Mutational analysis of a nanobody against a Burkholderiales stress responsive protein

The target is a stress responsive protein from Burkholderiales.

Target sequence: MLRHIVMWTLKRPEDAPKVKALLDSCKGLVPGMYEFDVGIKTEGLEANCDVVLVSTFETKDALAAYIPHPHHQGVVAQIREMAATRHVVDFNV

Starting nanobody, numbered sequentially rather than by an antibody scheme: QLQLVESGGGLVQAGGSMRLSCAASRNIRDYVMGWHRQAPGKQRELVAKIADDVTIYADSVKGRFTISRDNTKNTVYLQMNSLKVEDTAVYYCAAYGNRGVPDYWGQGTQVTVSS

Predicted structure:
């Protein structure tokens, strides 16, 4: 299984609920998507990022099918306008 | 546990309209909500999904169906316009938690479109 984790900082932290809604709309876009959990930093806890995606794909082929999906591409375009930074790691589990 | 109950199904003439409702047993604000359908002899398929105000539709229903939600009533709606015989199916309300598949399903409501 492949775990795909992405963290963003936002130009405006108040945009975090919109980024979460956009990412949540990607749930179930492709076969082989297991975990797909979007978190917003908890107020009062130390954080250097605003939003996190924690996702698990059955295979790297499933992740490769997700990336070019037209809905996902539209979501990425909108997030890019709101994001200041993006960090990603993919690893086997 | 989240319970989902669909209503509003029935018989309708082709070209007509129908509105489905899905009542949830508790707050749905944090769920991605969706409608799926299963025609006789077919696999269950996505119709529409809503995450906050972000929506996605199956190509076969775009421009004809509208998903919406009222978080104060814990209710999700599917407005179906310009109905076709091909839209005949059992319609299921669904809720996504933290997975890429629905965690909760309703029992379904029958929609029958006659020519």
């Amino acid at each position: 299984m492949l775990r795909h984790i992405v963290m963003w900082t936002l130009k405006r932290p108040e945009d975090a609920p919109k980024v979460k809604a956009l990412l949540d709309s990607c749930k179930g876009l492709v076969p082989g998507m297991y975990e797909f959990d979007v978190g917003i930093k908890t107020e009062g806890l130390e954080a250097n990022c605003d939003v996190v995606l924690v996702s698990t794909f059955e295979t790297k082929d499933a992740l490769a099918a997700y990336i070019p999906h037209p809905h996902h591409q539209g979501v990425v375009a909108q997030i890019r306008e709101m994001a200041a930074t993006r960090h990603v790691v993919d690893f086997n589990v | 546990q989240l319970q989902l109950v669909e209503s509003g199904g029935g018989l309708v003439q082709a070209g007509g309209s129908m509105r489905l409702s899905c009542a949830a047993s508790r707050n749905i604000r944090d769920y991605v909500m969706g409608w799926h359908r299963q025609a006789p002899g077919k696999q269950r398929e996505l119709v529409a999904k809503i995450a906050d105000d972000v929506t996605i539709y199956a190509d076969s229903v775009k421009g004809r169906f509208t998903i919406s939600r009222d978080n104060t009533k814990n209710t999700v709606y599917l407005q179906m316009n310009s109905l076709k015989v091909e839209d005949t199916a059992v319609y299921y309300c669904a809720a996504y938690g933290n997975r890429g598949v629905p965690d909760y399903w309703g029992q379904g409501t029958q929609v029958t479109v006659s020519s």

All structures and effects on binding are computed predictions, not measurements.

(1) Upon mutation of binder Gly100 to Met, the complex is predicted to form far less readily than with the starting design, our initial reference. Gly100, in CDR3, hydrogen-bonds backbone to backbone with target Gly28 and Tyr34. The variant cannot be placed reliably on the target, perhaps because a long side chain obstructs this close approach.

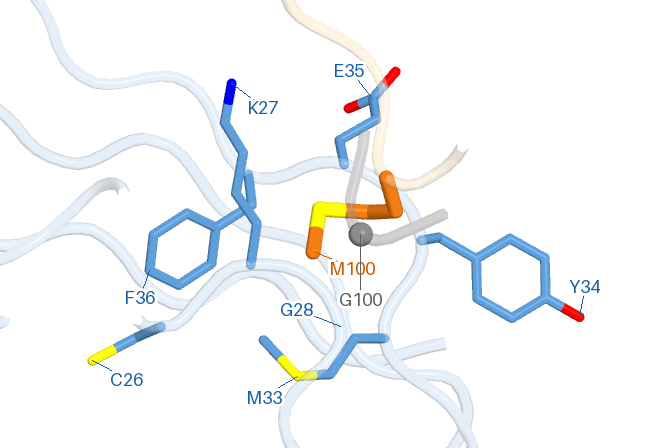
Gly100 to Met, with the old side chain gray, the new one orange and target residues, including Gly28, Met33 and Tyr34, blue. Here and below, any dashes link polar atoms that lie close in one sampled model; only those that persist from model to model count as bonds in the text.

(2) As a result of mutating Tyr96 to Arg, much predicted affinity is lost. This CDR3 tyrosine rests against target Lys27, and with arginine no dependable binding mode emerges. Exchanging an aromatic surface for a positive charge beside a lysine plausibly costs packing and adds repulsion.

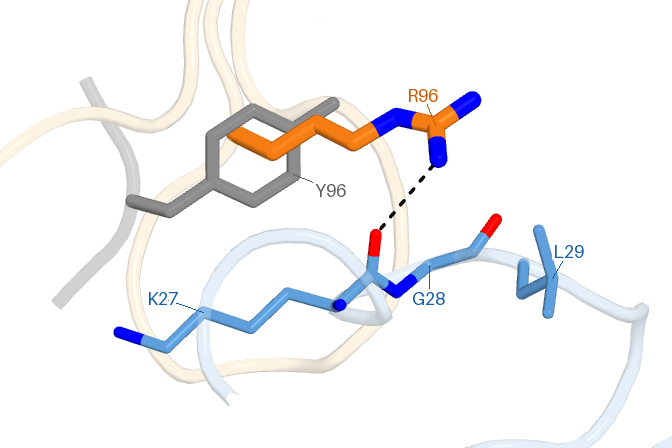
Tyr96 to Arg, near target Lys27, Gly28 and Leu29.

(3) The variant combining Thr55 to Asp and Gly97 to Asp is expected to bind far less tightly than the reference. Thr55 in CDR2 only grazes target His71, whereas the backbone of Gly97 in CDR3 hydrogen-bonds to target Lys27. The variant's placement is uncertain, and the two effects cannot be separated.

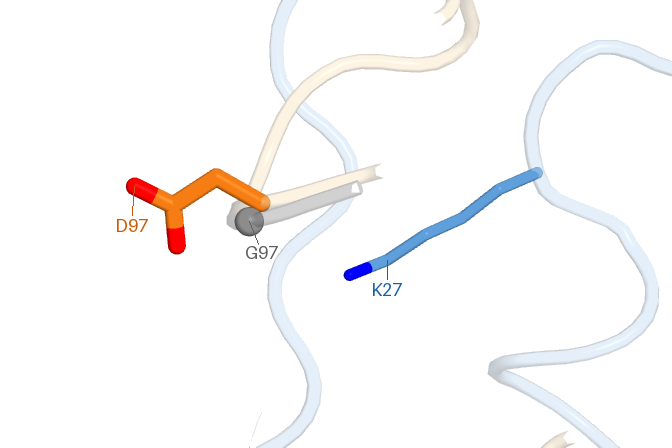
Gly97 to Asp, beside target Lys27.

(4) If we mutate Lys49 to Arg, we see much looser predicted binding. Lys49, in CDR2, hydrogen-bonds to the backbone of target Ser25 and Lys27. Arginine keeps the charge yet yields no well-defined complex, suggesting that reach and hydrogen-bond geometry matter more here.

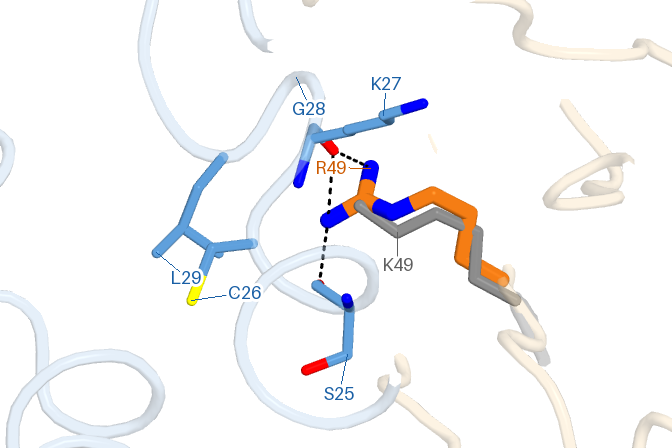
Lys49 to Arg, alongside target Ser25 through Leu29.

(5) The binder bearing Gly100 to Arg greatly underperforms the reference in prediction. The backbone bonds to target Gly28 and Tyr34 give way to an unresolved interface. Since charged arginine fares like nonpolar methionine, side-chain length is the likely shared problem.

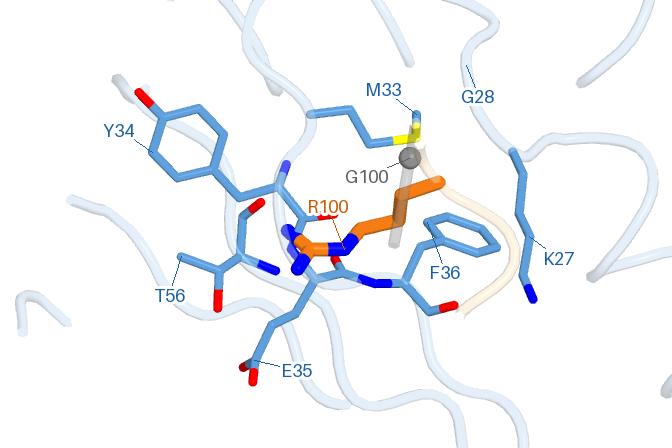
Gly100 to Arg, overlaid on the reference pose near target Gly28, Met33 and Tyr34.

(6) Upon mutation of Lys49 to Trp and Tyr96 to Asp, the modelled complex forms far less readily. Both original residues engage target Lys27, by hydrogen bonding and packing respectively, and the variant has no settled orientation. The bulky indole, the loss of the tyrosine ring, or both could be responsible.

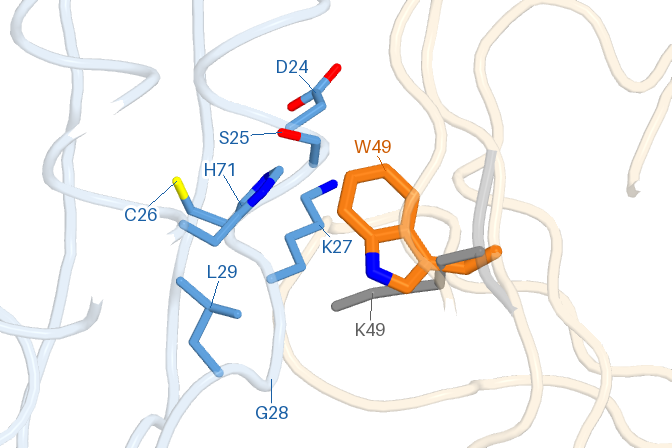
Lys49 to Trp, overlaid on the reference pose near target Ser25, Lys27 and His71.

(7) As a result of mutating Asn98 to Pro, predicted affinity falls sharply. Asn98, in CDR3, pairs its backbone with that of target Phe36 and lies against target Asp37, both in a strand. No reliable complex is obtained, possibly because proline restricts the loop in a way this particular design cannot absorb.

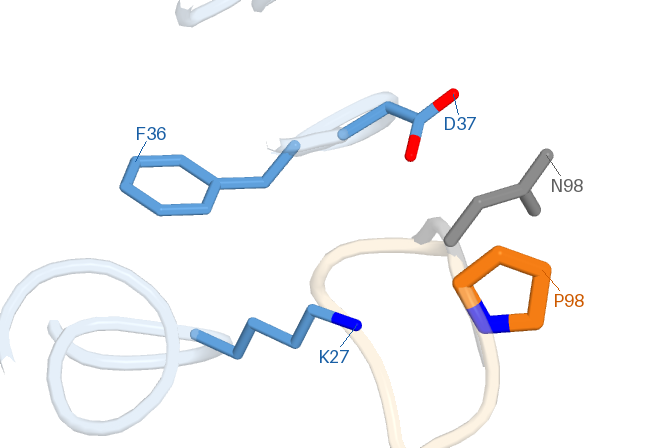
Asn98 to Pro, near target Lys27, Phe36 and Asp37.

(8) The variant combining Val54 to Ile and Gly100 to Pro is expected to bind far less tightly than the reference. Val54, in CDR2, sits against Ala21, Leu22 and Ser25 of a target helix. Isoleucine might crowd that helix, or proline might disrupt backbone bonding to target Gly28 and Tyr34, but the model is too uncertain to tell.

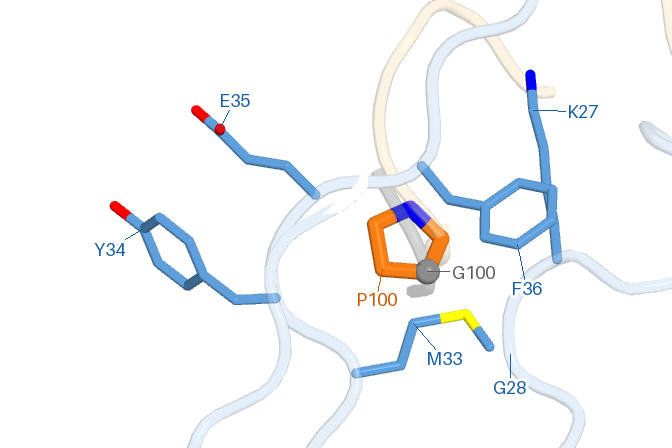
Gly100 to Pro, near target Gly28, Met33 and Tyr34.

(9) If we introduce Ala51 to Tyr and Ile56 to Thr, both in CDR2, predicted binding becomes much looser. Ala51 fits against target Ala21, Asp24 and Ser25, while Ile56 touches target His71. The variant finds no convincing fit. Tyrosine may be too large for the helix face, and threonine offers less nonpolar surface, but neither is tested alone.

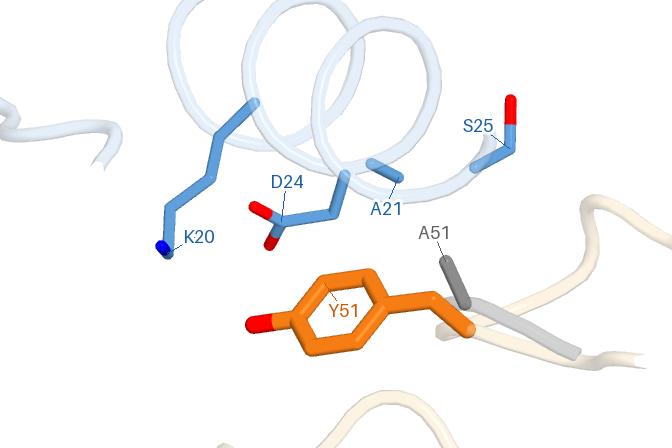
Ala51 to Tyr, overlaid on the reference pose near target Ala21, Asp24 and Ser25.

(10) The binder bearing Asn98 to Pro and Asp103 to Pro is predicted to fall far short of the reference. Asp103, in CDR3, has no persistent target contact, while Asn98 meets target Phe36 and Asp37. The interface is undefined, as in variant 7, so the second proline provides no rescue.

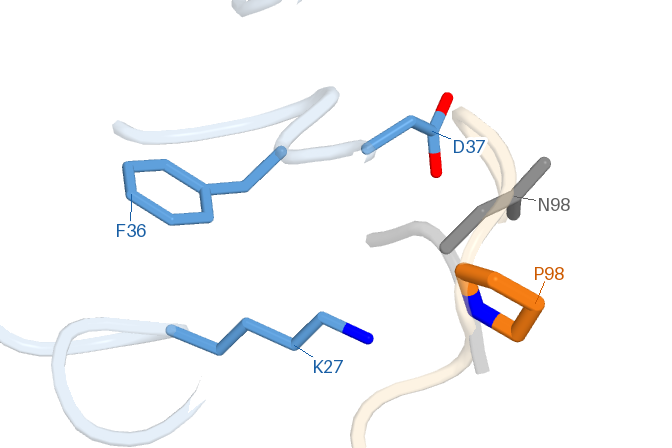
Asn98 to Pro, with target Lys27, Phe36 and Asp37.

(11) Upon mutation of Ile56 to Leu and Gly100 to Ser, the complex is predicted to form more readily. Leu56 keeps the contact with target His71. Ser100 gives up the bond to target Gly28 but retains backbone pairing with target Tyr34, adds a side-chain hydrogen bond to that residue's backbone, and nestles against target Met33 and Tyr34. Elsewhere, binder Val32 gains contact with target Lys27, and binder Lys49 loses its bond to target Ser25. A small hydroxyl-bearing side chain seems suited to this exposed backbone, although this comparison cannot divide the credit. Both mutations are carried forward in the new reference.

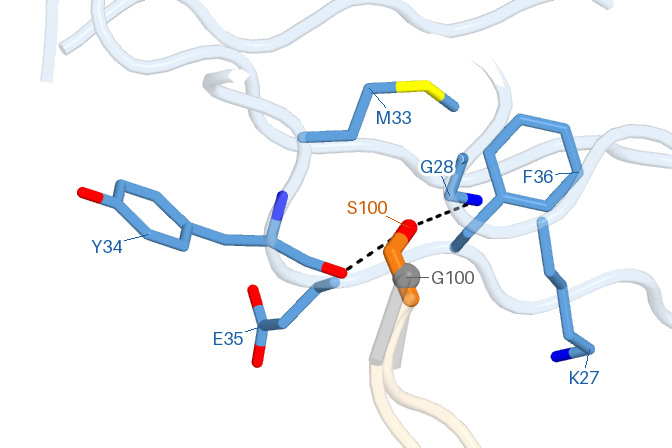
Gly100 to Ser, near target Gly28, Met33 and Tyr34.

(12) As a result of mutating Lys49 to Gln and Ala51 to Asn, much computed affinity is lost. In the reference, these residues bond to the backbone of target Lys27 and lie against the target helix, respectively. The new contacts cannot be assigned, but glutamine may miss that bond, and asparagine may crowd the helix.

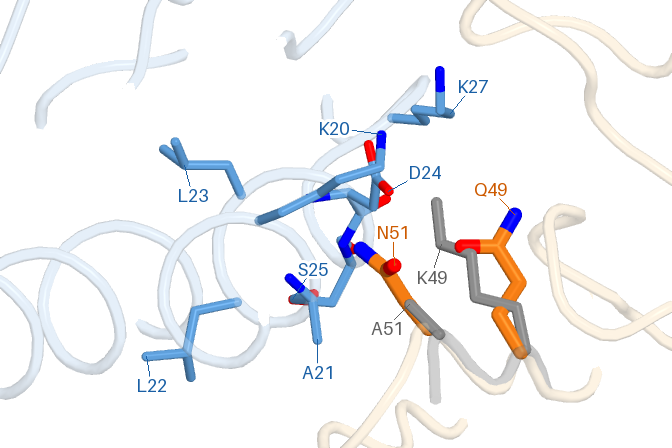
Ala51 to Asn and Lys49 to Gln, overlaid on the reference pose near target Ala21, Asp24, Ser25 and Lys27.

(13) Taken alone, Val32 to Asn is expected to make binding far weaker than in the reference. Val32, in CDR1, leans on target Asp24 and Lys27, whereas the variant has no clear docking position. Although both partners are charged, their aliphatic portions appear to suit a nonpolar neighbour better than an amide.

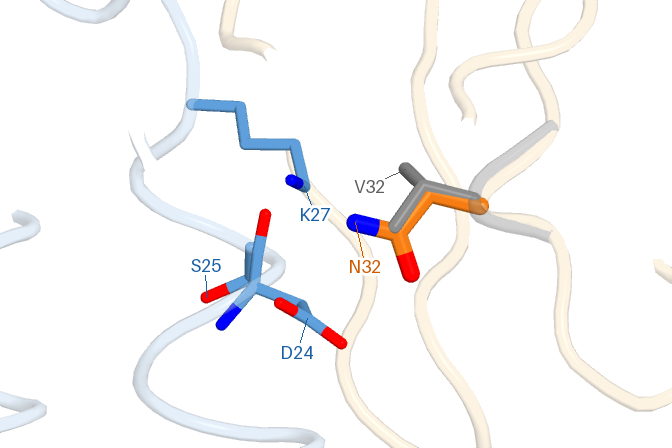
Val32 to Asn, overlaid on the reference pose near target Asp24, Ser25 and Lys27.

(14) If we mutate Lys49 to His, we see much tighter predicted binding. Histidine preserves the hydrogen bond to the backbone of target Lys27 and adds packing against target Ser25. Binder Leu56 now also reaches target Leu29, and the backbone of binder Arg99 bonds to target Lys27. The compact ring probably combines hydrogen bonding with a closer fit than flexible lysine allows. This variant becomes the reference.

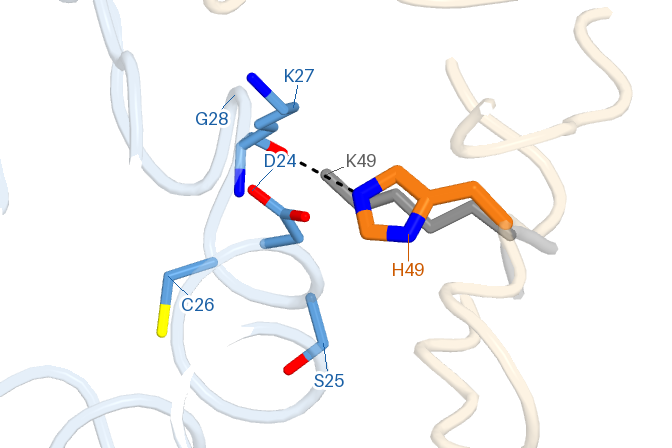
Lys49 to His, alongside target Asp24 through Gly28.

(15) The binder bearing His49 to Lys and Asn98 to Pro greatly underperforms the reference in prediction. Lys49 bonds to the backbone of target Ser25 and Lys27 but lacks histidine's packing. Binder Leu56 loses contact with target Leu29, and binder Arg99 its bond to target Lys27. Pro98 retains the contacts with target Phe36 and Asp37. The contact changes thus point to position 49, without excluding a cost from proline.

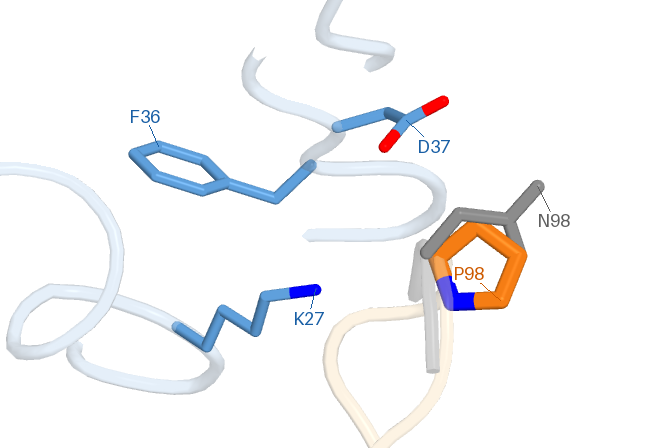
Asn98 to Pro, shown with target Lys27, Phe36 and Asp37.

(16) Upon mutation of Asp52 to Glu and Asn98 to Pro, the modelled complex forms about as readily, and the reference is retained. In CDR2, the longer Glu52 settles against target Ala21, which Asp52 only brushes, while binder Ala51 loses contact with target Ser25. Pro98 still touches target Asp37 and pairs with target Phe36, presumably through its carbonyl, since proline has no amide hydrogen. In contrast to variant 7, proline seems tolerated, either because this interface is better anchored or because Glu52 compensates.

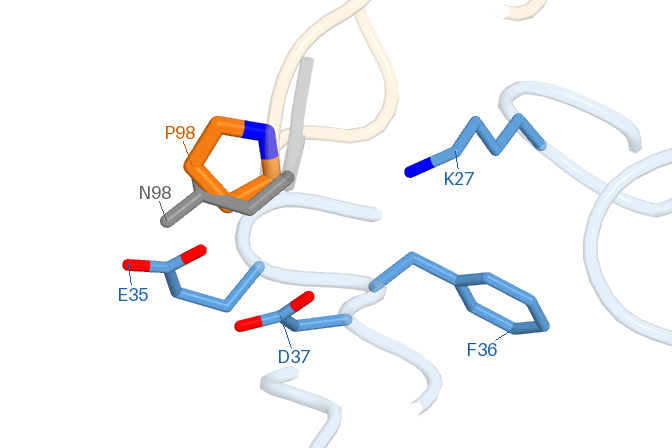
Asn98 to Pro, near target Lys27, Glu35, Phe36 and Asp37.

(17) As a result of mutating Gly97 to Ala, predicted affinity drops steeply. Its backbone hydrogen bond to target Lys27 persists, and only the packing of binder His49 against target Ser25 is lost. These contacts hardly explain so large an effect; the loop may need a conformation that favors glycine.

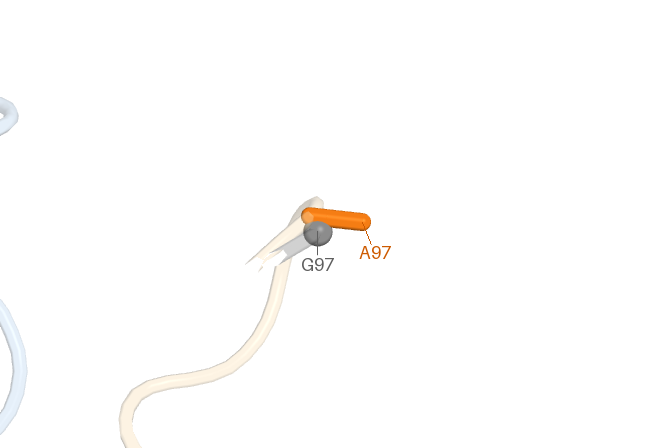
Gly97 to Ala, with no target residue near enough to be drawn.

(18) Taken alone, Arg99 to Ser is expected to loosen binding greatly relative to the reference. Arg99, in CDR3, bonds to target Lys27 through its backbone, which serine could also do, yet no trustworthy complex results. The contacts leave this unexplained, though the arginine side chain may support the loop.

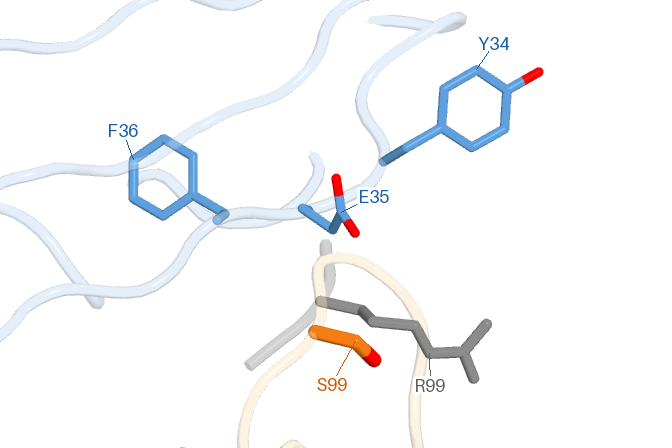
Arg99 to Ser, overlaid on the reference pose near target Tyr34, Glu35 and Phe36.

(19) If we revert Ser100 to Gly, we see much looser predicted binding. The side chain that touches target Met33 and Tyr34 and bonds to the latter's backbone is removed, and the binder's position becomes uncertain. Because binder Leu56 remains, this variant isolates a large contribution from serine in the His49 background.

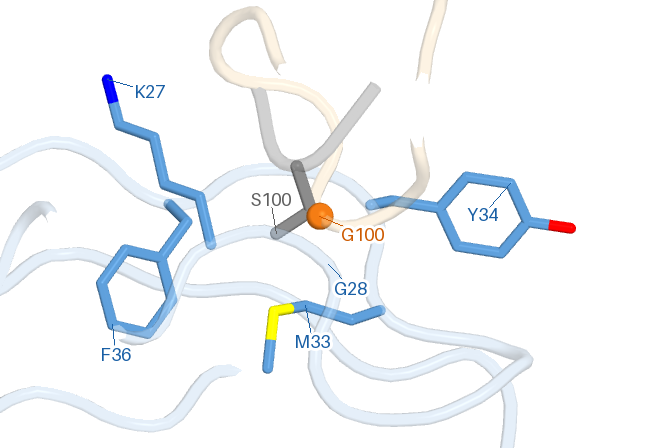
Ser100 to Gly, near target Gly28, Met33 and Tyr34.

The best design overall is variant 14, which carries Lys49 to His, Ile56 to Leu and Gly100 to Ser. It is predicted to bind far better than the starting nanobody, with a confidently modelled interface.

Final sequence: QLQLVESGGGLVQAGGSMRLSCAASRNIRDYVMGWHRQAPGKQRELVAHIADDVTLYADSVKGRFTISRDNTKNTVYLQMNSLKVEDTAVYYCAAYGNRSVPDYWGQGTQVTVSS

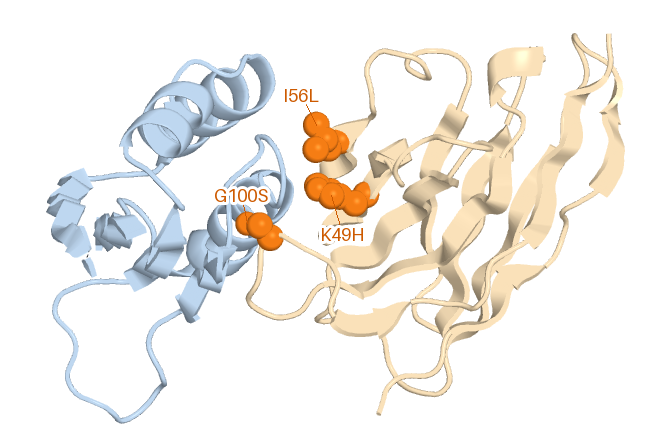
The final complex, with the target pale blue, the binder pale orange and side chains that differ from the start as orange spheres.

The predictions favor a binder that fits closely along the target helix from Ala21 to Ser25, surrounds target Lys27, and pairs with the backbone of target Tyr34 and Phe36. The clearest preferences are for compact binder side chains that both pack and hydrogen-bond to target backbone: histidine at 49 and serine at 100. Modest nonpolar residues supply the surrounding packing, with binder Val32, Ala51 and Val54 on the helix and Leu56 against target Leu29 and His71, although positions 51, 54 and 56 are varied only in combination. In CDR3, the predictions favor keeping aromatic Tyr96, Gly97 and Arg99, all of which engage target Lys27. Binder Asn98 supplies strand pairing, and proline there is tolerated only in the improved design alongside Glu52.

The changes to avoid in the binder are long side chains at 100, arginine at 49 or 96, a polar amide at 32, serine at 99 and even a methyl group at 97. Positions that touch the target only through their backbone should not be assumed free to vary.